The difficulty of this site is that it asks for two kinds of chemistry within a few ångströms. The target is an acyl-CoA thioesterase from bacteria, one of the enzymes that cleave the thioester bond of acyl-CoA molecules. The patch in question is made largely of β-strands lined with valine and isoleucine, which call for greasy partners. Asparagines interrupt that surface, an arginine, a lysine and a glutamate sit along one side, and a polar loop of glycine, threonine, lysine and serine closes off an end. A binder has to cover the greasy strands without burying a charge or leaving a polar group unanswered. The binder here is a 94-residue helical minibinder, and its first two helices are the ones that matter in what follows. Everything below, structures and binding effects alike, was computed; nothing was measured in a laboratory.

Target sequence: MHTEMTFVVEDEHTDELGHLNHVAAVRMLEQARDDWYHACGLYRDDPNRYGTVIVNVNYDYHNECFIGEKLRVTTTPERMGTKSIVLSHKILKPNDERAVSGKAISVVMDMYERAVVPVPECIAIQFARTD

Starting binder sequence: SKEAEKLFDQLVDVKAKLRPVEKNNPNPEADELINEALTLFQKFLDNDDDDLAEEVLKLIKKFVKNVKDLSDKLFDAAKKFEKDFKEFLEKRKQ

Here is the predicted structure of the unmutated complex.
């Protein structure tokens, strides 16, 4: 499943140079991941049972974004293991130019058992291939 | 390969074990080593480049030495990954 969110760059998101600061970009990516997991149905049966935990993020910053620009933040399933999830991200400017790209490695935690669990089926199905 | 993806999972687990150990005792060197190793491992999975895999092994050897005294659980997981990954690389060279 491929998801997309949109954000408008607001004054509070910009740095002293008047462009989107890296903390704001990270927050947009974090919200986009939460949207993706929500769309998978991870929280459907019990909103408190599972949480996602970032293990690693790697982001490249390609182009500046300015106040008033409407950004598209995309999330795509890339790879999974037994317990790990790799999601691919882009932040795209209105002209489809890449502002940010990268990957996030996450695990799913059972919050009641306080343990990392195998990737739940609702997520695992998003990585299914033709075979 | 499935074996390489299983090893990637194992490395992610090592990083997950580091987080609670650092809550009150940050270790920036350990963070840098494991994060770089995860980054290079992903590139190895994408490109099947044995030079990247060898670099991952170098980083993990340093990581194991760095975390030796922090937590038995973390140290054991890191050493197991190092052993398993080294064996994996030896098999690829045959």
């Amino acid at each position: 499943m491929h998801t997309e969110m949109t954000f408008v760059v607001e004054d509070e998101h910009t740095d002293e140079l008047g462009h989107l600061n890296h903390v704001a970009a990270v927050r947009m990516l974090e919200q986009a991941r939460d949207d993706w997991y929500h769309a998978c149905g991870l929280y459907r049966d019990d909103p408190n049972r599972y949480g996602t935990v970032i293990v690693n993020v790697n982001y490249d910053y390609h182009n500046e974004c300015f106040i008033g620009e409407k950004l598209r933040v995309t999330t795509t399933p890339e790879r999974m293991g037994t317990k790990s999830i790799v999601l691919s991200h882009k932040i795209l400017k209105p002209n489809d130019e890449r502002a940010v790209s990268g990957k996030a490695i996450s695990v799913v935690m059972d919050m009641y058992e306080r343990a990392v669990v195998p990737v739940p089926e609702c997520i695992a199905i998003q990585f299914a291939r033709t075979d | 390969s499935k074996e390489a993806e299983k090893l990637f999972d194992q490395l992610v687990d090592v990083k997950a074990k580091l987080r609670p150990v650092e809550k009150n005792n940050p270790n920036p060197e350990a963070d840098e080593l494991i994060n770089e190793a995860l980054t290079l491992f992903q590139k190895f999975l994408d490109n099947d480049d044995d030079d990247l895999a060898e670099e991952v092994l170098k980083l993990i050897k340093k990581f194991v030495k760095n975390v030796k005294d922090l937590s038995d659980k973390l140290f054991d997981a890191a050493k197991k990954f190092e052993k398993d990954f080294k064996e994996f690389l030896e098999k690829r060279k045959q």

On the target, the strand residues to keep in mind are V53, I54, V55, N56, N58, E78, R79, V86, K103, I105, V107 and V116, and the loop residues are G81, T82, K83 and S84. The starting binder could not be placed on this surface with any confidence, so the earliest rounds have to be read without a trustworthy list of contacts.

The first round paired two swaps in the binder, E5K on helix 1 and L38A on helix 2. Against the reference, the pair was predicted to leave a poorer binder, and the starting design stayed in place. One swap reversed a charge and the other cut a leucine back to a methyl group. Neither version had a dependable pose, so the contacts can't say which change did the harm, or how.

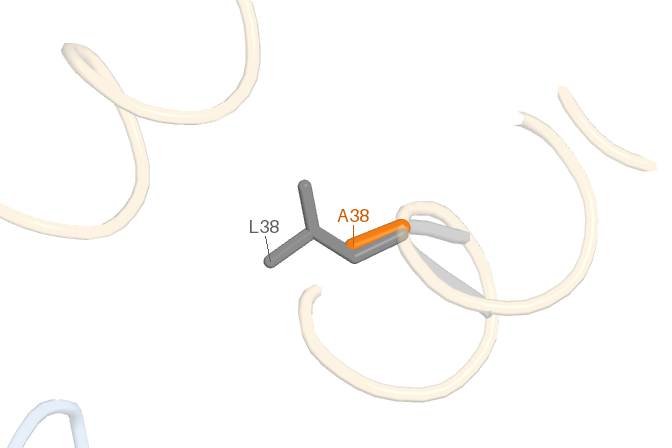
Close-up of L38A, with the old binder laid onto the new pose, the old side chain in gray and the new one in orange; target residues would be blue, but none is close enough to be drawn. The close-ups each come from a single predicted structure, whose polar contacts are dashed; only those that persist from model to model count as bonds in the text.

The second round changed the binder by D9E on helix 1 and N24K in the loop after it. What followed for predicted binding was no net effect, and the reference was kept. D9E preserves the negative charge and adds one methylene of reach, while N24K puts a positive charge in the loop. With no reliable placement before or after, there was no contact-based reason to offer for the tie.

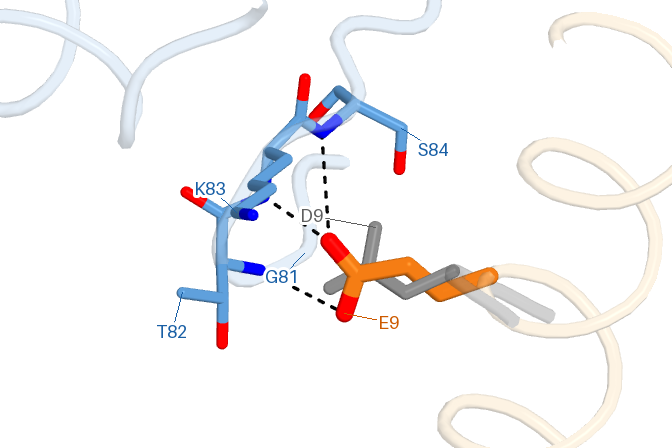
Close-up of D9E, with target residues G81, T82, K83 and S84 drawn.

The third round combined F8I on helix 1 with L38K and Q42N on helix 2. Against the reference, this trio likely lost on binding, by the model's estimate, and it was not carried forward. It trimmed an aromatic ring to a branched aliphatic chain, replaced a leucine with a charged lysine, and shortened a glutamine. The pose was again unreliable on both sides, so the loss can't be assigned to any one of them.

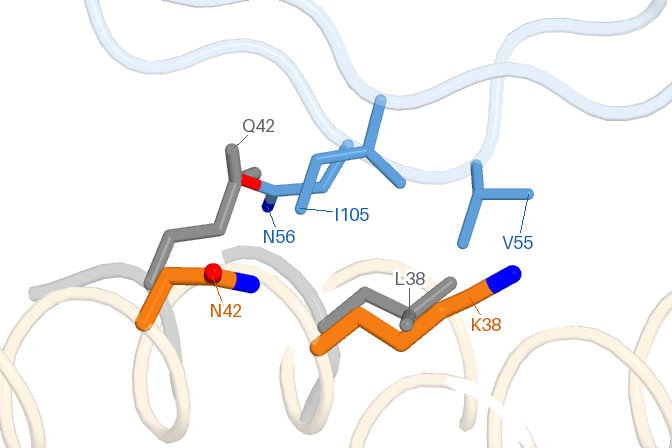
Close-up of Q42N and L38K, with the old binder laid onto the new pose and target residues V55, N56 and I105 drawn.

The fourth round was a single swap, R19L, near the end of helix 1. It appeared beneficial to binding in the prediction, and R19L became part of the reference. The old arginine had no contact that could be trusted; the new leucine sat at the fringe of the target's V53 and I54, touching them only lightly. A plausible reason is that an uncharged, greasy side chain suits the neighborhood of a valine and an isoleucine better than a positive charge does. The design could now be placed on the target, so from here the reference's contacts can be discussed.

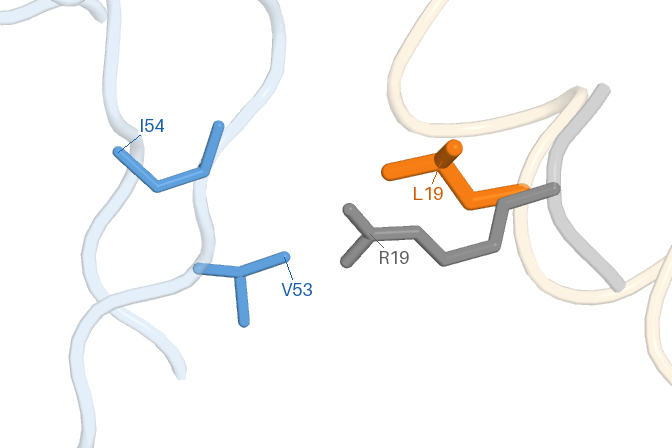
Close-up of R19L, with target residues V53 and I54 drawn.

The fifth round brought in A16Q on helix 1 together with L38V and Q42F on helix 2. As for this trio, the binder ended up binding much worse by prediction, and the reference stood. In the reference, A16 lay at the margin of the target's V116, while L38 and Q42 both rested against I105. With the swaps in, no dependable pose remained and all of those contacts went with it. Putting a polar glutamine beside V116 may have been part of the trouble, but three changes came together and none can be singled out.

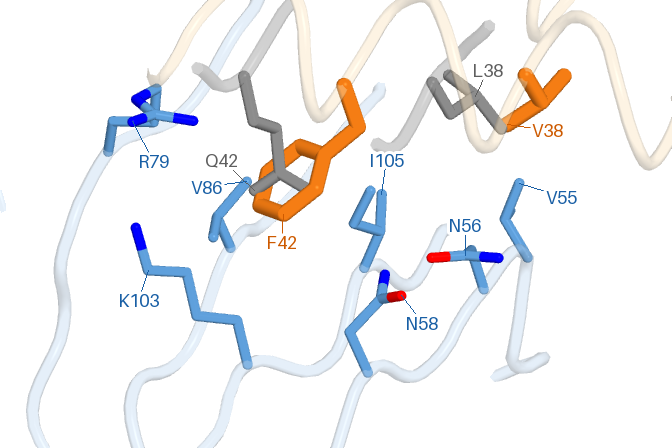
Close-up of Q42F and L38V, with target residues V55, N56, N58, R79, V86, K103 and I105 drawn.

In the sixth round it was D9E with L45F that was evaluated, and the resulting binder was predicted to be a looser binder of the target than the reference, which was retained. E9 did much the same job as D9, lying against the target's loop at G81 and T82 and hydrogen-bonding to S84 and to the loop's backbone, though it no longer reached the backbone of T82. On helix 2, F45 covered R79 as L45 had. Elsewhere, the binder's T39 lost its hydrogen bond to N58. That lost polar contact may account for some of the decline.

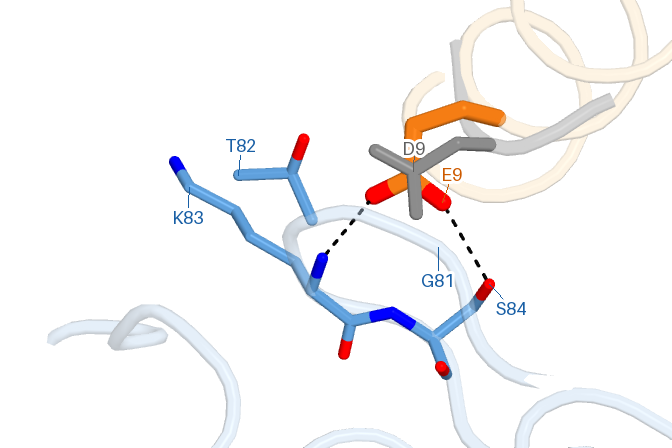
Close-up of D9E, with target residues G81, T82, K83 and S84 drawn.

The seventh round repeated D9E and L45F and added A16L on helix 1. Against the reference, the three together were predicted to leave a far better binder, and all three were carried forward. E9 kept the full set of loop hydrogen bonds that D9 had made, and F45 still lay over R79. The new element was L16, which settled against V107 and V116, where alanine had scarcely reached V116. The round before had carried the same other two swaps and lost, so the difference between the two rounds comes from A16L, at least in that setting. Filling a greasy spot with a larger greasy side chain is the likely reason. It outweighed some losses, including V12's contact with I105 and a salt bridge from D46 to R79.

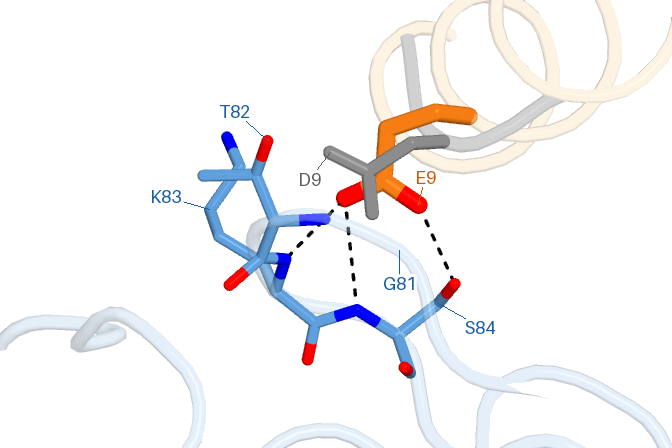
Close-up of D9E, with target residues G81, T82, K83 and S84 drawn.

The eighth round changed the binder by K15W on helix 1 and L38F on helix 2. What followed for binding was a predicted enhancement, and both swaps joined the reference. K15 had lain along V55 and hydrogen-bonded to its backbone; W15 gave up that bond and spread over I54 and V55. F38 kept the contacts L38 had made with N56 and I105 and added V55. The likely gain is aromatic surface over a valine and isoleucine strand, though the round doesn't separate the two swaps. N35 also picked up a hydrogen bond to the target's N56.

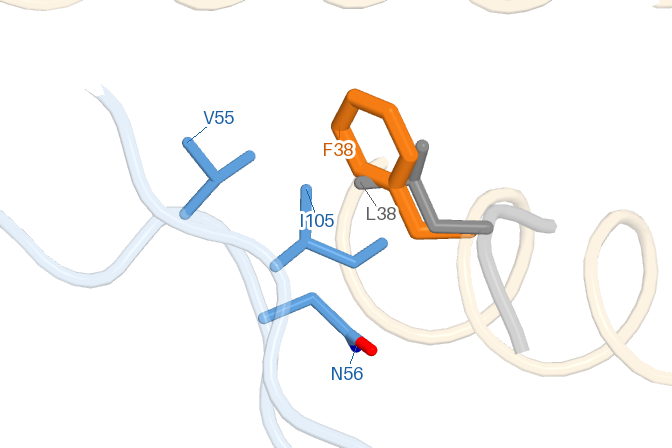
Close-up of L38F, with target residues V55, N56 and I105 drawn.

The ninth round tried L16V on helix 1 with F38W on helix 2. Against the reference, this pair likely lost on binding, and by a wide predicted margin, so it was dropped. The direct contacts hardly explain why: V16 still met V116, and W38 still covered V55, N56 and I105. The damage showed up elsewhere, in the loss of D13's salt bridge to K83, E5's contact with R79 and the hydrogen bond from N35's backbone to N56. One reading is that a smaller side chain at one position and a bulkier one at the other upset the fit of the two helices.

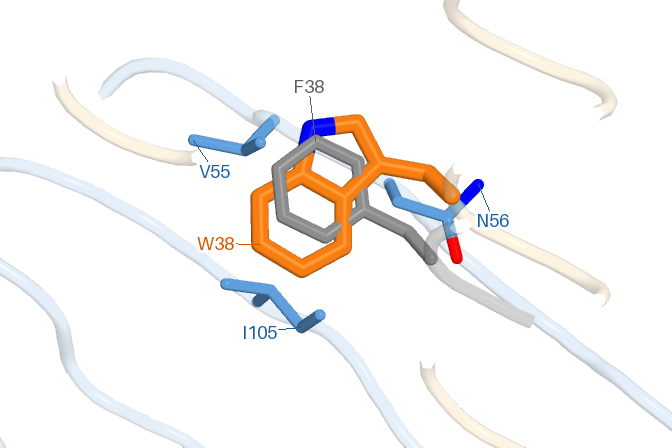
Close-up of F38W, with target residues V55, N56 and I105 drawn.

The tenth round put D13S and L16R into helix 1. The pair appeared strongly detrimental to binding in the prediction, and the reference was unchanged. D13 had formed a salt bridge with K83, which an uncharged serine can't do, and L16 had rested on V116, a poor neighbor for arginine's positive charge. The confident pose was lost. Both changes plausibly hurt, but their shares can't be divided.

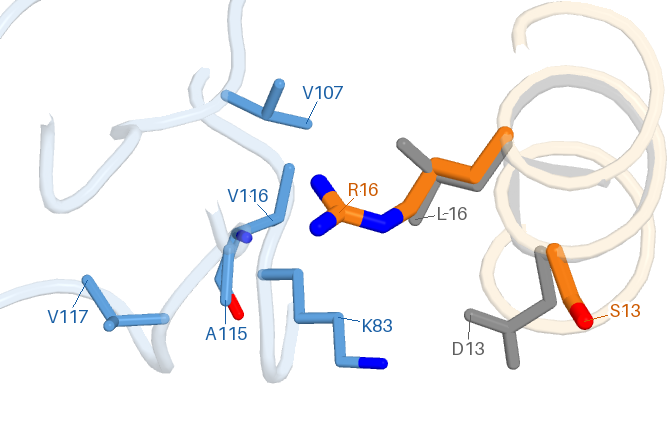
Close-up of L16R and D13S, with the variant laid onto the earlier design's pose and target residues K83, V107, A115, V116 and V117 drawn.

The eleventh round was F38N alone. As for this swap, the binder ended up binding far worse by prediction, and F38 stayed. The phenylalanine had covered V55, N56 and I105; with asparagine there, the model no longer placed the binder reliably. Because nothing else changed, the loss belongs to this position. Its likely cause is a small polar group standing where a large greasy one had covered a valine and an isoleucine.

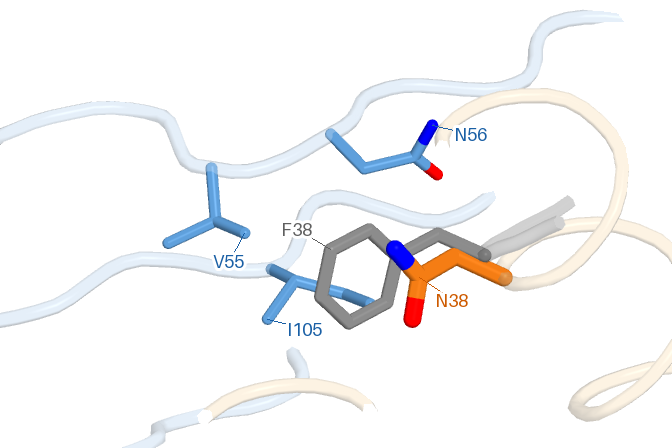
Close-up of F38N, with target residues V55, N56 and I105 drawn.

In the twelfth round it was Q42N with F45L, both on helix 2, that was evaluated, and the result was predicted to be a tighter binder of the target than the reference. Both swaps were carried forward, the second returning position 45 to its original leucine. N42 kept the hydrogen bond to R79 but gave up Q42's contact with I105, and L45 only grazed R79 where F45 had covered it. On paper that is less contact, not more, so the listed interactions don't explain the improvement.

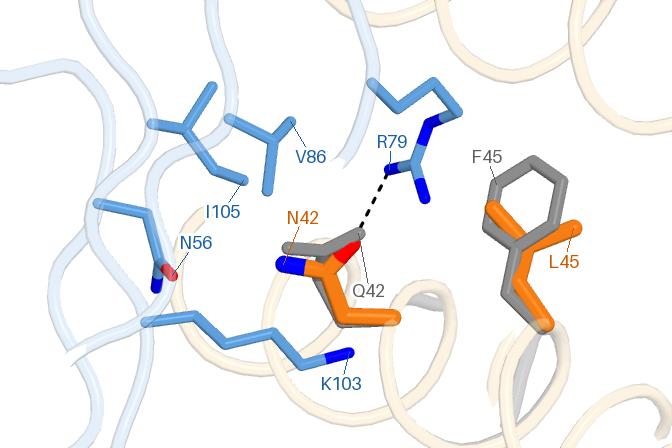
Close-up of Q42N and F45L, with target residues N56, R79, V86, K103 and I105 drawn.

The thirteenth round was E5H, near the start of helix 1. Against the reference, it was predicted to leave an essentially unchanged binder, and E5 was kept. The glutamate had lain against R79; the histidine only brushed it. That the loss of this contact cost nothing noticeable suggests it contributes little.

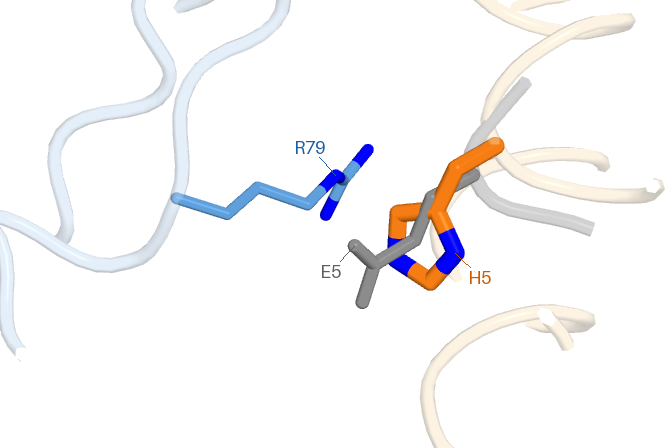
Close-up of E5H, with target residue R79 drawn.

The fourteenth round changed the binder by E5S, F38N and D46M. What followed for binding was a severe predicted impairment, and none of the three was kept. The confident pose disappeared, and with it F38's cover over V55, N56 and I105 and D46's salt bridge to K103. F38N had already been ruinous alone in the closely related earlier reference, so it probably weighed heavily here. The contribution of D46M can't be read from this round.

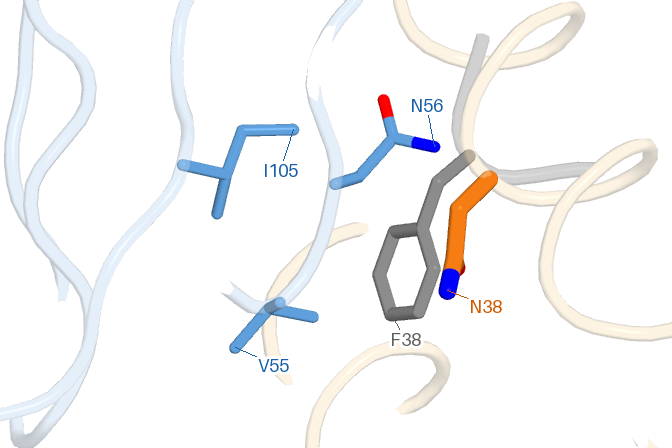
Close-up of F38N, with target residues V55, N56 and I105 drawn.

The fifteenth round joined N42L and N47T on helix 2. Against the reference, the pair likely lost on binding, according to the prediction, and the reference stood. L42 gained contact with V86, K103 and I105 but lost N42's hydrogen bond to R79. Position 47 had no lasting contact with the target in either version. E5 and D46 even formed new salt bridges with R79, so the contact list looks richer than the outcome. The lost hydrogen bond may matter, but the contacts don't settle it.

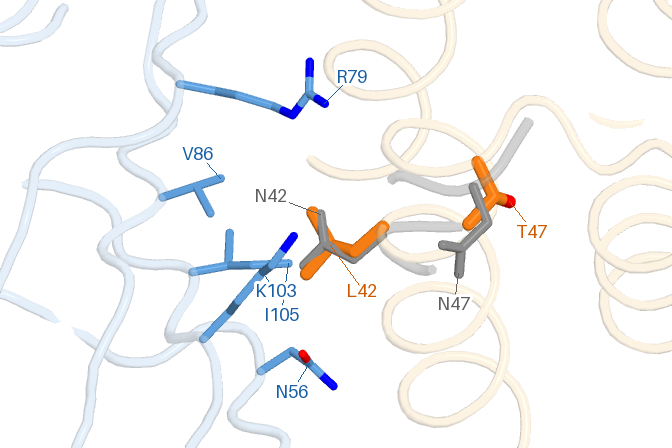
Close-up of N42L and N47T, with target residues N56, R79, V86, K103 and I105 drawn.

The sixteenth round placed E5P on helix 1 and D46L on helix 2. The pair appeared badly detrimental to binding in the prediction, and it was set aside. D46 had paired with K103, despite also lying near the target's E78, whose charge repels it; leucine removes both effects. Proline is generally a poor fit within a helix, so E5P may have disturbed the binder itself, whereas histidine at the same position had been tolerated. The round can't tell these causes apart.

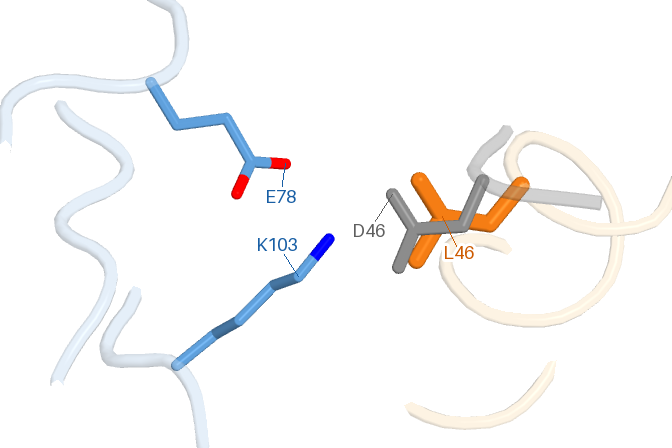
Close-up of D46L, with the variant laid onto the earlier design's pose and target residues E78 and K103 drawn.

The seventeenth round took W15 back to its original lysine, W15K, and added N42L. As for this pair, the binder ended up binding far worse by prediction, and the reference held. W15's cover over I54 and V55 and N42's hydrogen bond to R79 were both lost along with the confident pose. N42L had also been present in a milder loss two rounds earlier, which hints that removing the tryptophan did much of the damage, without proving it.

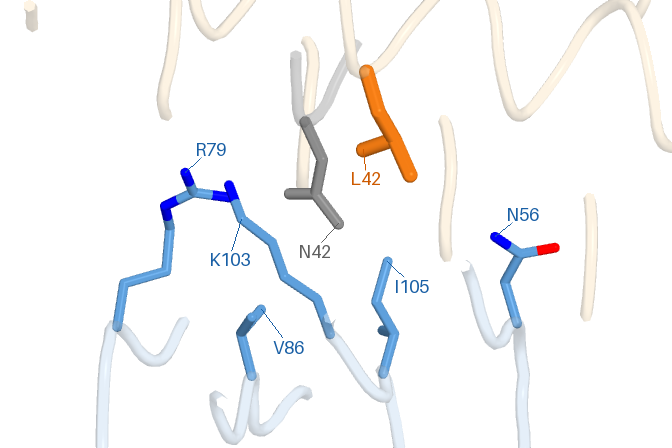
Close-up of N42L, with target residues N56, R79, V86, K103 and I105 drawn.

The best design of the run was therefore the one that came out of the twelfth round. It differs from the starting binder by D9E, K15W, A16L, R19L, L38F and Q42N, and it is predicted to bind far better than that starting point, with an interface the model places confidently.

Final binder sequence: SKEAEKLFEQLVDVWLKLLPVEKNNPNPEADELINEAFTLFNKFLDNDDDDLAEEVLKLIKKFVKNVKDLSDKLFDAAKKFEKDFKEFLEKRKQ

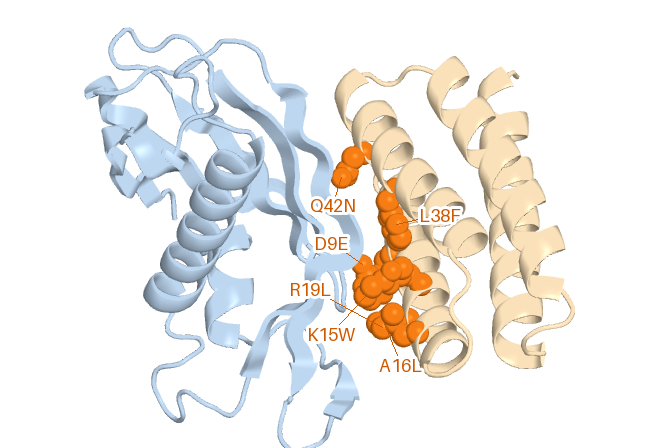
The whole final complex, with the target in pale blue, the binder in pale orange, and the side chains that differ from the start shown as orange spheres.

Taken together, the predictions favor a binder that meets the target's strands with large greasy side chains and its rim with well-placed polar ones. Position 38 has the clearest case: it wants phenylalanine over V55, N56 and I105, and asparagine there was ruinous on its own. Tryptophan at 38 came only in a losing pair, so a bigger ring shouldn't be assumed to help. Position 16 wants leucine against V116; arginine, glutamine and valine there all came in losing combinations. Tryptophan at 15, over I54 and V55, is favored with less certainty, since it was never tested alone. Leucine at 19 gave a gain by itself, despite its light contact.

Around these, the polar partners follow the target's own chemistry. An acid at position 9 suits the loop from G81 to S84, and glutamate serves there in the final design. An acid at 13 can pair with K83, and one at 46 with K103; every swap that removed either acid lost badly, though always in company. Asparagine at 42 answers R79, and both trials of leucine there lost, again alongside other changes. N35 and T39 add hydrogen bonds to N56, but neither was varied. Position 5 looks more forgiving, since histidine did as well as glutamate, though proline is a risk. What the predictions advise against is placing charged or small polar groups over the valines and isoleucines, and counting contacts as if more always meant better: the swap to N42 and L45 improved the design while touching less of the target.